Designing a minibinder for an Asgard O-acetyl-ADP-ribose deacetylase

A tryptophan on one of the target's helices offers its broad, flat ring to an approaching protein. The target is an O-acetyl-ADP-ribose deacetylase from the Asgard group, possibly just one domain of it, and our binder is a helical protein of 67 residues. Every structure and outcome here is computed, so what we learn about binding is prediction rather than measurement.

The target sequence: MERKVGAVVVKTYMGDITELTVDAIANAANSDLWMGSGVAGAIKSKGGQQIEDEALSMGPIRPGEAVMTTAGVLPSKYVIHCAGMPPGGKATYWKVLSSVQAALNIASNHNLSSVAFPAIGAGVGGLAEEQSAKAIIEGIAHYSRKPSSVKEITVVGLNKSMCDCFCNAIKECEEQES

The starting binder: SPNDLSPEQLFRLIRRILRDVKPGGRSPANRRKRRAAIAALQQLHAELDDPDAREFIASVIRALRAE

A model of the two together, with the target as the first chain:
């Protein structure tokens, strides 16, 4: 699926976010920024330990915040670590949404054009997939009320269920604009 | 009561409050709409119990005031 949401084009993608060639991929981070499992683990494993070392040097941060690191050997240029939850804790709708806002502000401040987001908060963070998708899409929609360097955003699901949640959230966002 | 709204419903209310405000717009009409939106958001902030929702609304107010 591909749709215009305010000033950006939002695409859905089913697959592995670590393989995408975009300016930045987002990490589903905790606020202490250590990279254990899930998306964070895949980013560390495939991109290298330096990603985690850089993130740790900038932390801790608060839930709802984000920081940017290099992407190691990943094909993307940067990783933006979106802290949707405290370490060992739960994600919330508002902290996921706020972290997406923070990530897009960072991307814009660095003149990035393309960003990809995973299902922040849906894994160990305990947020339902529907809630994660809605928070991410609504955060994008709020950010995109005005233009920036960011023109394309990809939302990435590992499976059809998560991608369907993103698709439903995008459709709901369009209906509210009519 | 705004405390009875789901996060999604509350976000939609916030978006509705902002609907007619052009980001960064400088016309006298847009400045008046922006001030009205800030006032509505301040009222909403005062009524809400959820600290996460309150923090988000505060950030929206700060962004509007910086325009």
């Amino acid at each position: 699926m591909e749709r215009k949401v305010g000033a950006v084009v939002v695409k859905t993608y089913m697959g592995d976010i670590t393989e995408l060639t975009v300016d930045a991929i987002a990490n589903a981070a905790n606020s202490d920024l250590w990279m254990g499992s899930g998306v964070a683990g895949a980013i560390k494993s495939k991109g290298g330990q330096q990603i985690e070392d850089e993130a740790l040097s900038m932390g801790p941060i608060r839930p709802g915040e984000a920081v940017m690191t290099t992407a190691g050997v990943l094909p993307s240029k940067y990783v933006i670590h979106c802290a949707g939850m405290p370490p060992g804790g739960k994600a919330t709708y508002w902290k996921v949404l706020s972290s997406v806002q923070a990530a897009l502000n960072i991307a814009s401040n660095h003149n990035l054009s393309s960003v990809a987001f995973p299902a922040i908060g849906a894994g160990v963070g305990g947020l339902a997939e529907e809630q994660s998708a809605k928070a991410i899409i609504e955060g994008i929609a709020h950010y995109s009320r005005k233009p920036s360097s960011v023109k394309e955003i990809t939302v990435v699901g590992l499976n059809k269920s998560m991608c369907d949640c993103f698709c439903n959230a995008i459709k709901e966002c369009e209906e509210q604009e009519s | 009561s705004p405390n009875d709204l789901s996060p999604e419903q509350l976000f939609r209310l916030i978006r509705r409050i902002l609907r007619d405000v052009k980001p960064g717009g400088r016309s006298p009409a847009n400045r008046r709409k922006r001030r009205a939106a800030i006032a509505a958001l301040q009222q909403l902030h005062a009524e809400l119990d959820d600290p996460d929702a309150r923090e988000f609304i505060a950030s929206v107010i700060r962004a509007l005031r910086a325009e």

That tryptophan is Trp94. The binder's first helix lies against it and reaches target Glu138, His142 and Gln176. The loop that follows meets target Arg145 and Lys146, and the third helix covers target Trp94, Lys95, Leu97 and His142. We compare each variant with the reference, the best design so far, beginning with the starting binder.

Does R12Y/A53L cost us anything in binding to the target?

Prediction: Yes, a great deal of binding is lost. In the first helix, binder Tyr12 rests against target Gln176 just as the arginine does. In the third, Leu53 takes over the alanine's contact with target Trp94. Leucine may be too bulky there, but the unchanged partners leave the loss unexplained.

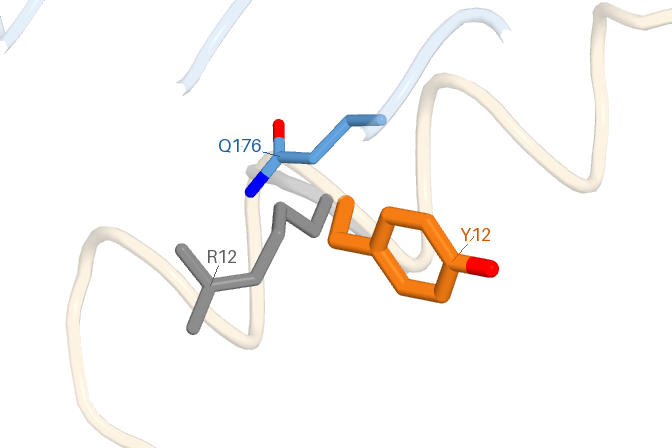
R12Y beside target Gln176, with the old side chain gray, the new one orange and the target blue. The close-ups each come from a single predicted structure, whose polar contacts are dashed; the description keeps to bonds found in a majority of the models.

Which better describes I14F/D52K: a stronger binder than the reference, or a weaker one?

Prediction: A weaker one. Binder Asp52, in the third helix, hydrogen-bonds to target Thr92, lies against Trp94 and forms a salt bridge with Lys95. Lysine keeps none of this, plausibly because its positive charge is unwelcome beside Lys95. The binder sits differently, and position 14 in its first helix trades a glancing touch on target Trp94 for packing against Tyr93.

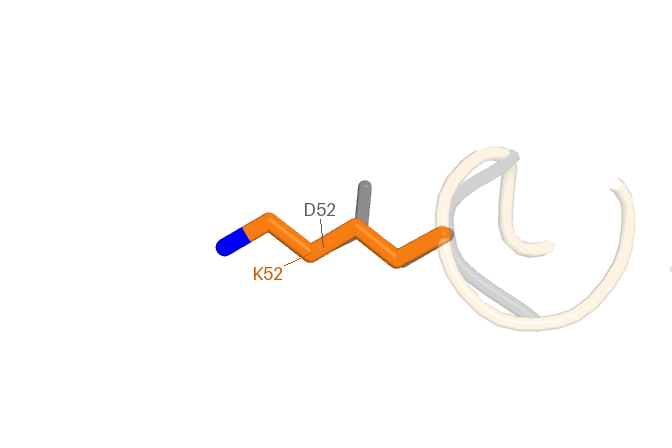
D52K, with the old binder laid onto the new pose and no target residue near enough to draw.

Should we prioritize D52N/F56I when choosing which binders to make?

Prediction: No, binding falls sharply. The variant has no reliable placement on the target, so we can reason only from what is removed. Asparagine lacks the charge that pairs binder Asp52 with target Lys95. One turn along, isoleucine replaces the ring of Phe56, which spans target Trp94, Leu97 and His142. Either loss could matter.

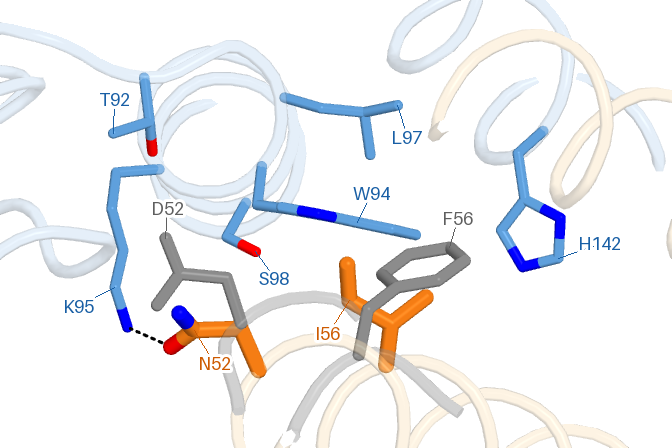
D52N and F56I with target Thr92, Trp94, Lys95, Leu97 and His142.

Is there a binding penalty for D50R/E67I?

Prediction: Yes, a large one, and again the binder's position is uncertain. Its loop residue Asp50 only grazes target Trp94, and its terminal Glu67 only grazes Lys146, so contacts explain little. Both changes remove negative charge, which might be unfavorable near the target's lysines.

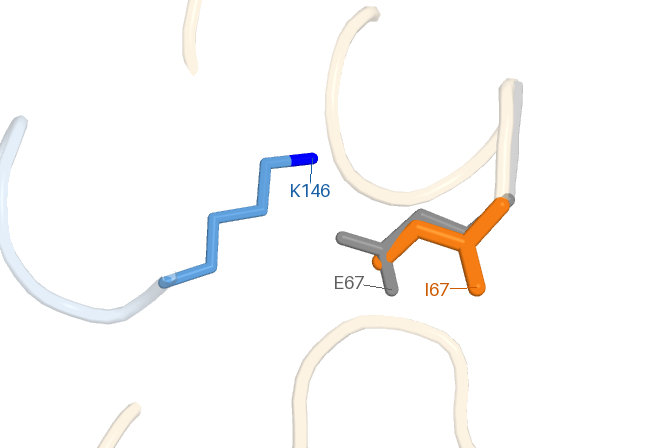
E67I near target Lys146, with the variant laid onto the earlier design's pose.

Is E8S/K22I a stronger binder than the reference, or a weaker one?

Prediction: A stronger one. Binder Glu8, early in the first helix, leans on target Lys134, whereas Ser8 hydrogen-bonds to Glu138. A small, neutral donor probably suits that acidic neighbor better than another carboxylate. Loop position 22 has no lasting target contact with either side chain, though we cannot rule out its contribution. Binder Phe11 slips off target Trp94. Both changes enter the reference.

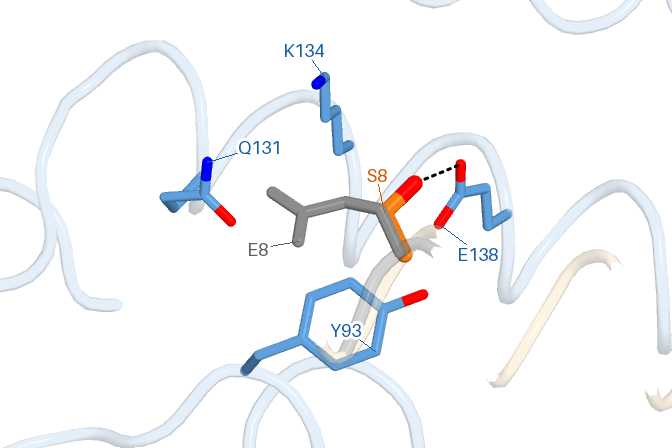
E8S with target Tyr93, Lys134 and Glu138.

Does V21I/D52Q deserve priority?

Prediction: No, binding falls. In the loop, binder Ile21 preserves the valine's backbone hydrogen bond to target Arg145. Gln52 still bonds to target Thr92 but gives up Trp94 and the Lys95 salt bridge. The binder's first helix gains contact with target Tyr93 and Trp94, while packing loosens at Arg145 and His142. The longer, neutral glutamine seems a poor substitute for aspartate.

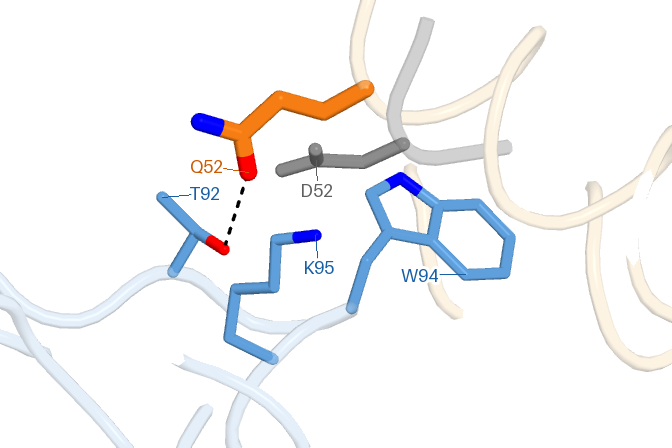
D52Q with target Thr92, Trp94 and Lys95.

Do we give up any binding with R12I/F56K?

Prediction: Yes, a lot. No dependable arrangement of the complex emerges. Binder position 12 exchanges the arginine that touches target Gln176 for a short, branched side chain. The likelier trouble is Lys56, which would put a charge where a ring lies against target Trp94, Leu97 and His142.

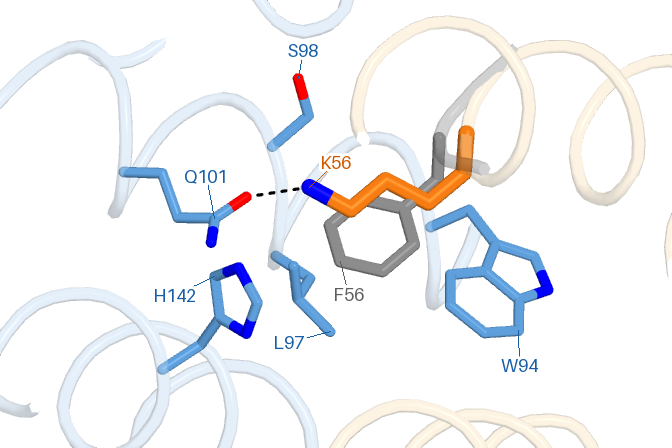
F56K with target Trp94, Leu97, Gln101 and His142.

Where does R12L/V21K stand, above the reference or below it?

Prediction: Far below, as a much weaker binder. Binder Leu12 still touches target Gln176, and Phe11 returns to Trp94. But Lys21 loses the valine's backbone hydrogen bond to target Arg145, and the bond from binder Leu18 goes too. Repulsion between lysine and arginine may dislodge the loop, showing how a side chain could spoil bonds made by the backbone.

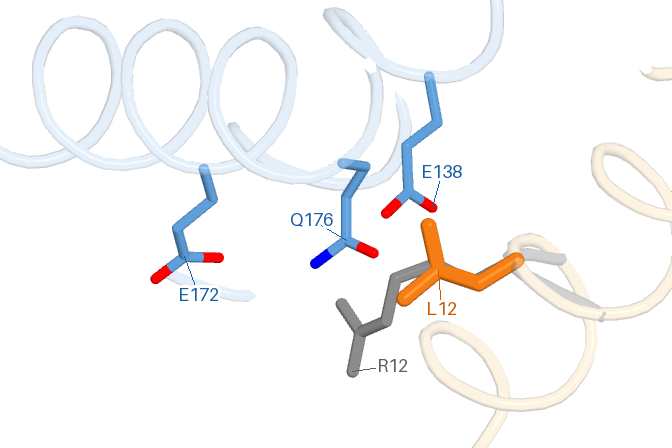
R12L with target Glu138, Glu172 and Gln176.

Should R15M/F56Y go high on our list to make?

Prediction: Yes, binding rises. In the first helix, binder position 15 gives up a salt bridge with target Glu177, and the methionine settles against His142. Tyr56 keeps a ring on target Trp94 and Leu97 and adds a hydrogen bond to His142. A histidine welcomes both nonpolar packing and polar partners, so either change may help. We carry both forward.

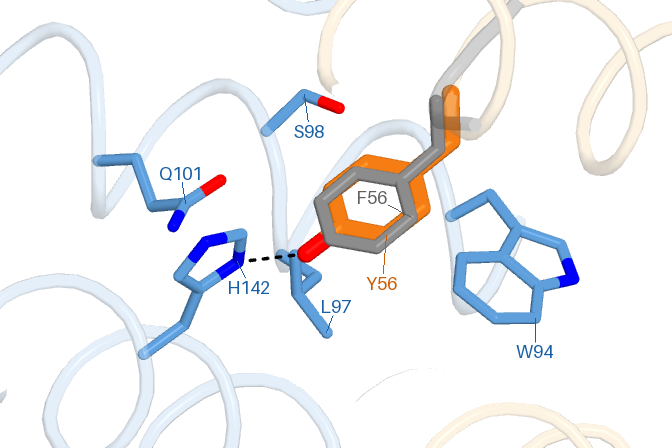
F56Y with target Trp94, Leu97, Gln101 and His142.

Does L18G/E55Q cost us binding?

Prediction: Yes, heavily. Binder Leu18, late in the first helix, packs against target Arg145 and bonds to it through the backbone. Glycine scarcely reaches it, and binder Val21 and Pro23 let go as well, perhaps because the helix end becomes more flexible. In the third helix, Gln55 reduces a salt bridge with target Lys95 to a hydrogen bond. New contacts, including a salt bridge from binder Arg12 to target Glu138, do not compensate.

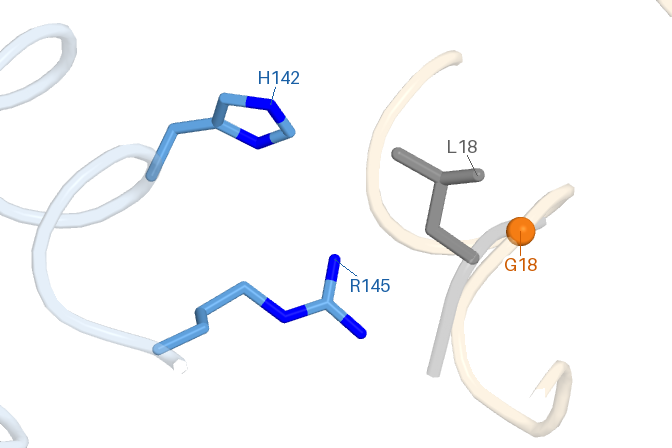
L18G with target His142 and Arg145.

Does L18V/P23I bind more strongly than the reference, or more weakly?

Prediction: More weakly. Binder Val18 only brushes target Arg145. Loop residue Pro23 rests on target Arg145 and Lys146, but isoleucine merely skims the lysine. Binder Arg19 picks up a backbone bond to Arg145 as Val21 loses its own, and Tyr56 and Val60 lose their hold on target His142. Leucine's reach and proline's rigidity may both help seat this region.

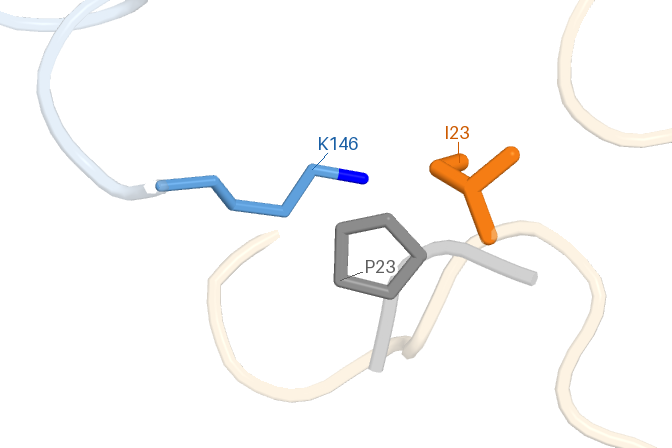
P23I near target Lys146, with the old binder laid onto the new pose.

Is S8L/D52N worth making first?

Prediction: No, binding drops steeply, and the complex cannot be placed with confidence. Leucine has no hydroxyl to continue binder Ser8's bond to target Glu138. Asparagine again removes the charge of binder Asp52 beside target Thr92, Trp94 and Lys95. Its reappearance in a large loss is suggestive, but it never comes alone.

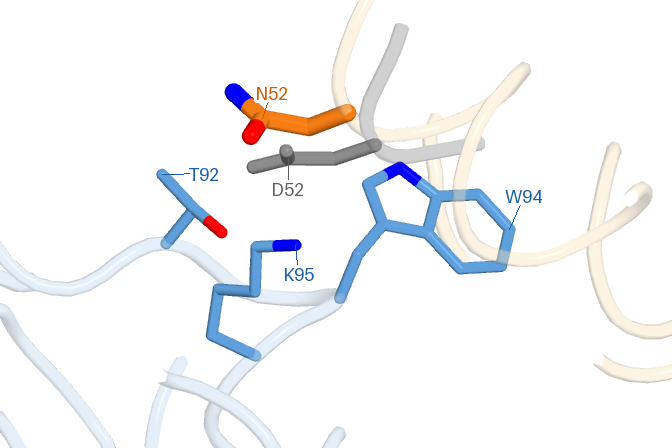
D52N with target Thr92, Trp94 and Lys95.

Do we pay anything in binding for P7I/Y56N?

Prediction: Yes, dearly, and the binder finds no convincing position. Pro7, at the start of its first helix, normally nestles against target Tyr93 and Trp94. Asn56 can form hydrogen bonds but is probably too small and polar to cover target Trp94 and Leu97 as tyrosine does. Both changes disturb the tryptophan's surroundings.

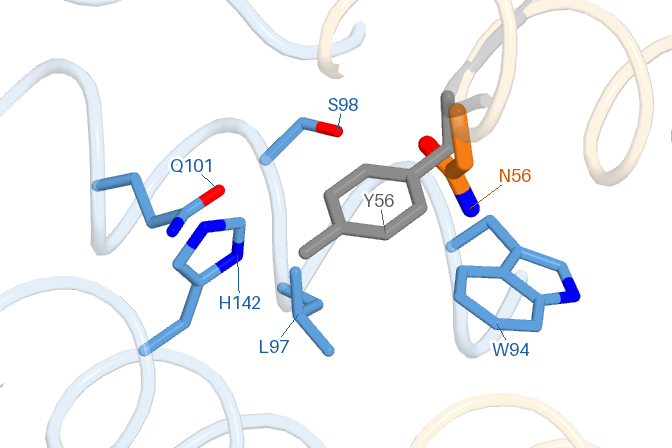
Y56N with target Trp94, Leu97 and His142, with the variant laid onto the earlier design's pose.

Which describes P7Q/P23Y, stronger or weaker than the reference?

Prediction: Much weaker. Binder Gln7 retains the proline's partners, target Tyr93 and Trp94. Tyr23 stays on target Lys146 and bonds to His142, but leaves Arg145. Binder Leu18 stops packing there, Val21 loses its backbone bond, and Val60 leaves His142. The new hydrogen bond appears to come at the expense of the loop's fit.

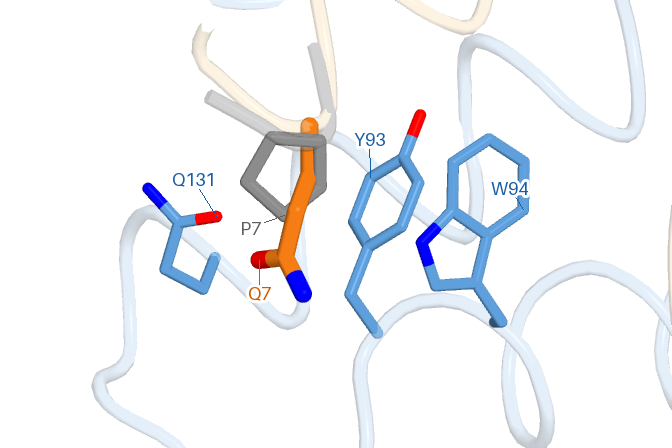
P7Q with target Tyr93, Trp94 and Gln131.

Should we favor S8F/V60A when choosing what to make?

Prediction: No, binding falls a long way. Binder Phe8 presses on target Lys134 and Glu138 without the serine's hydrogen bond. In the third helix, Ala60 seems too short to reach target His142 as valine does. Binder Tyr56 switches its bond from His142 to Gln101, and packing on target Arg145 fades, despite a new salt bridge from binder Arg12 to Glu138.

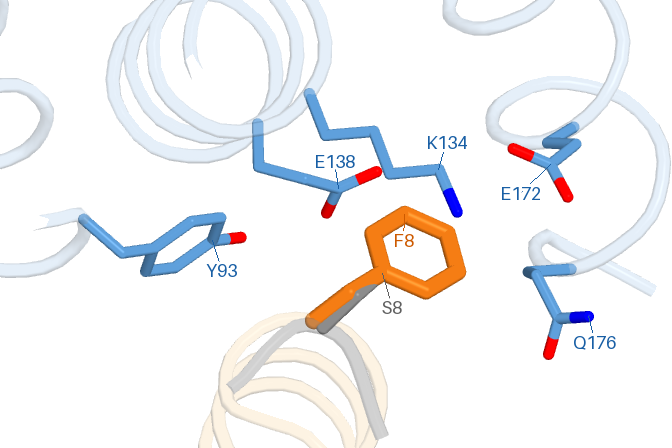
S8F with target Tyr93, Lys134, Glu138 and Glu172.

Does R12F/I14L cost us anything at the interface?

Prediction: No, it gains binding. Binder Arg12 touches target Gln176, while Phe12 spreads across Glu138, Cys173 and Gln176. Leu14 drops the isoleucine's faint contact with target Trp94, and binder Tyr56 gains packing on Gln101 and His142 plus a bond to Gln101. The ring's wider contact is a plausible cause, but the earlier Tyr12 reaches only Gln176, so aromatic character alone seems insufficient, and Leu14 may contribute. The reference takes both changes.

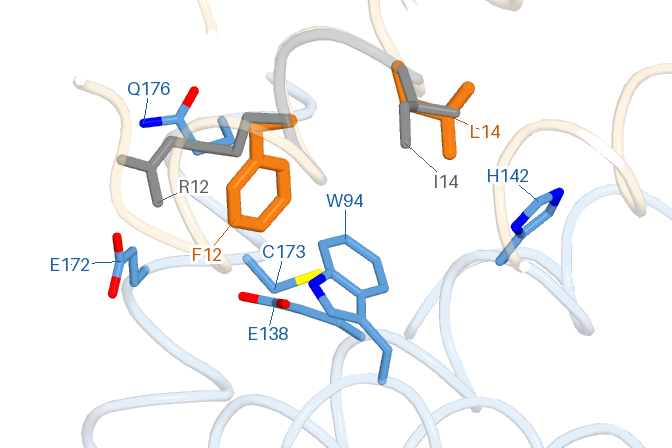
R12F and I14L with target Trp94, Glu138, Cys173 and Gln176.

Is S8E/V60L the stronger binder, or is the reference?

Prediction: The reference, by a wide margin. Binder Glu8 forms a salt bridge with target Lys134, but loses the serine's hydrogen bond and brings negative charge close to Glu138 and Glu172. That repulsion may outweigh the bridge. Leu60 still touches target His142, while binder Tyr56 stops packing there, possibly crowded out. Binder Phe11 also leaves target Trp94, and Leu18 stops packing on Arg145.

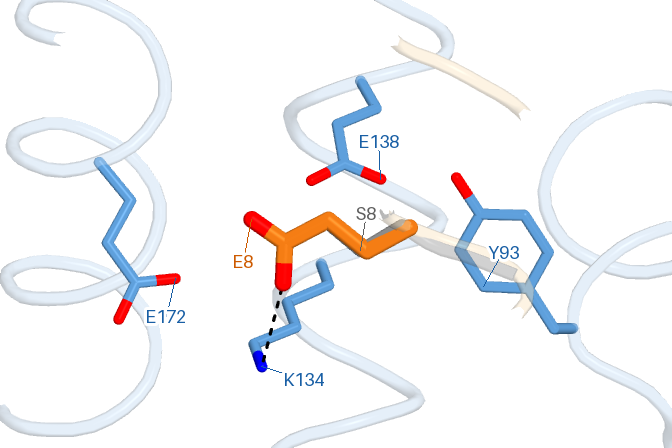
S8E with target Tyr93, Lys134, Glu138 and Glu172.

The best design overall therefore carries E8S/R12F/I14L/R15M/K22I/F56Y. It is predicted to bind far better than the starting binder, and its modelled interface is confident.

The final sequence: SPNDLSPSQLFFLLMRILRDVIPGGRSPANRRKRRAAIAALQQLHAELDDPDAREYIASVIRALRAE

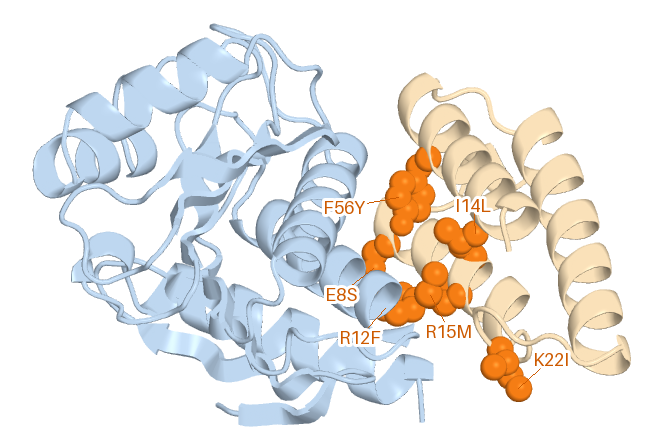
The final complex, with the target pale blue, the binder pale orange and side chains that differ from the start as orange spheres.

So what does this target want? Since the changes come in pairs, single preferences remain inferences. The predictions favor nonpolar cover for target Trp94 and Leu97, supplied by binder Pro7, Leu10, Phe11, Ala53 and a ring at 56. Tyrosine there also bonds to target Gln101 and His142, with binder Met15 and Val60 flanking the histidine.

Around this core, they favor a small hydrogen-bond donor at binder position 8 for target Glu138, phenylalanine at 12 for Cys173 and Gln176, and acidic residues at 52 and 55 near Thr92 and Lys95. Binder Leu18, Val21 and Pro23 are best kept to hold target Arg145.

They disfavor bulk or negative charge at binder position 8, lysine at 21, replacing Asp52, losing the ring at 56, and stripping the acids at 50 and 67. Above all, they disfavor new contacts that come at the price of the fit around target Trp94, His142 and Arg145.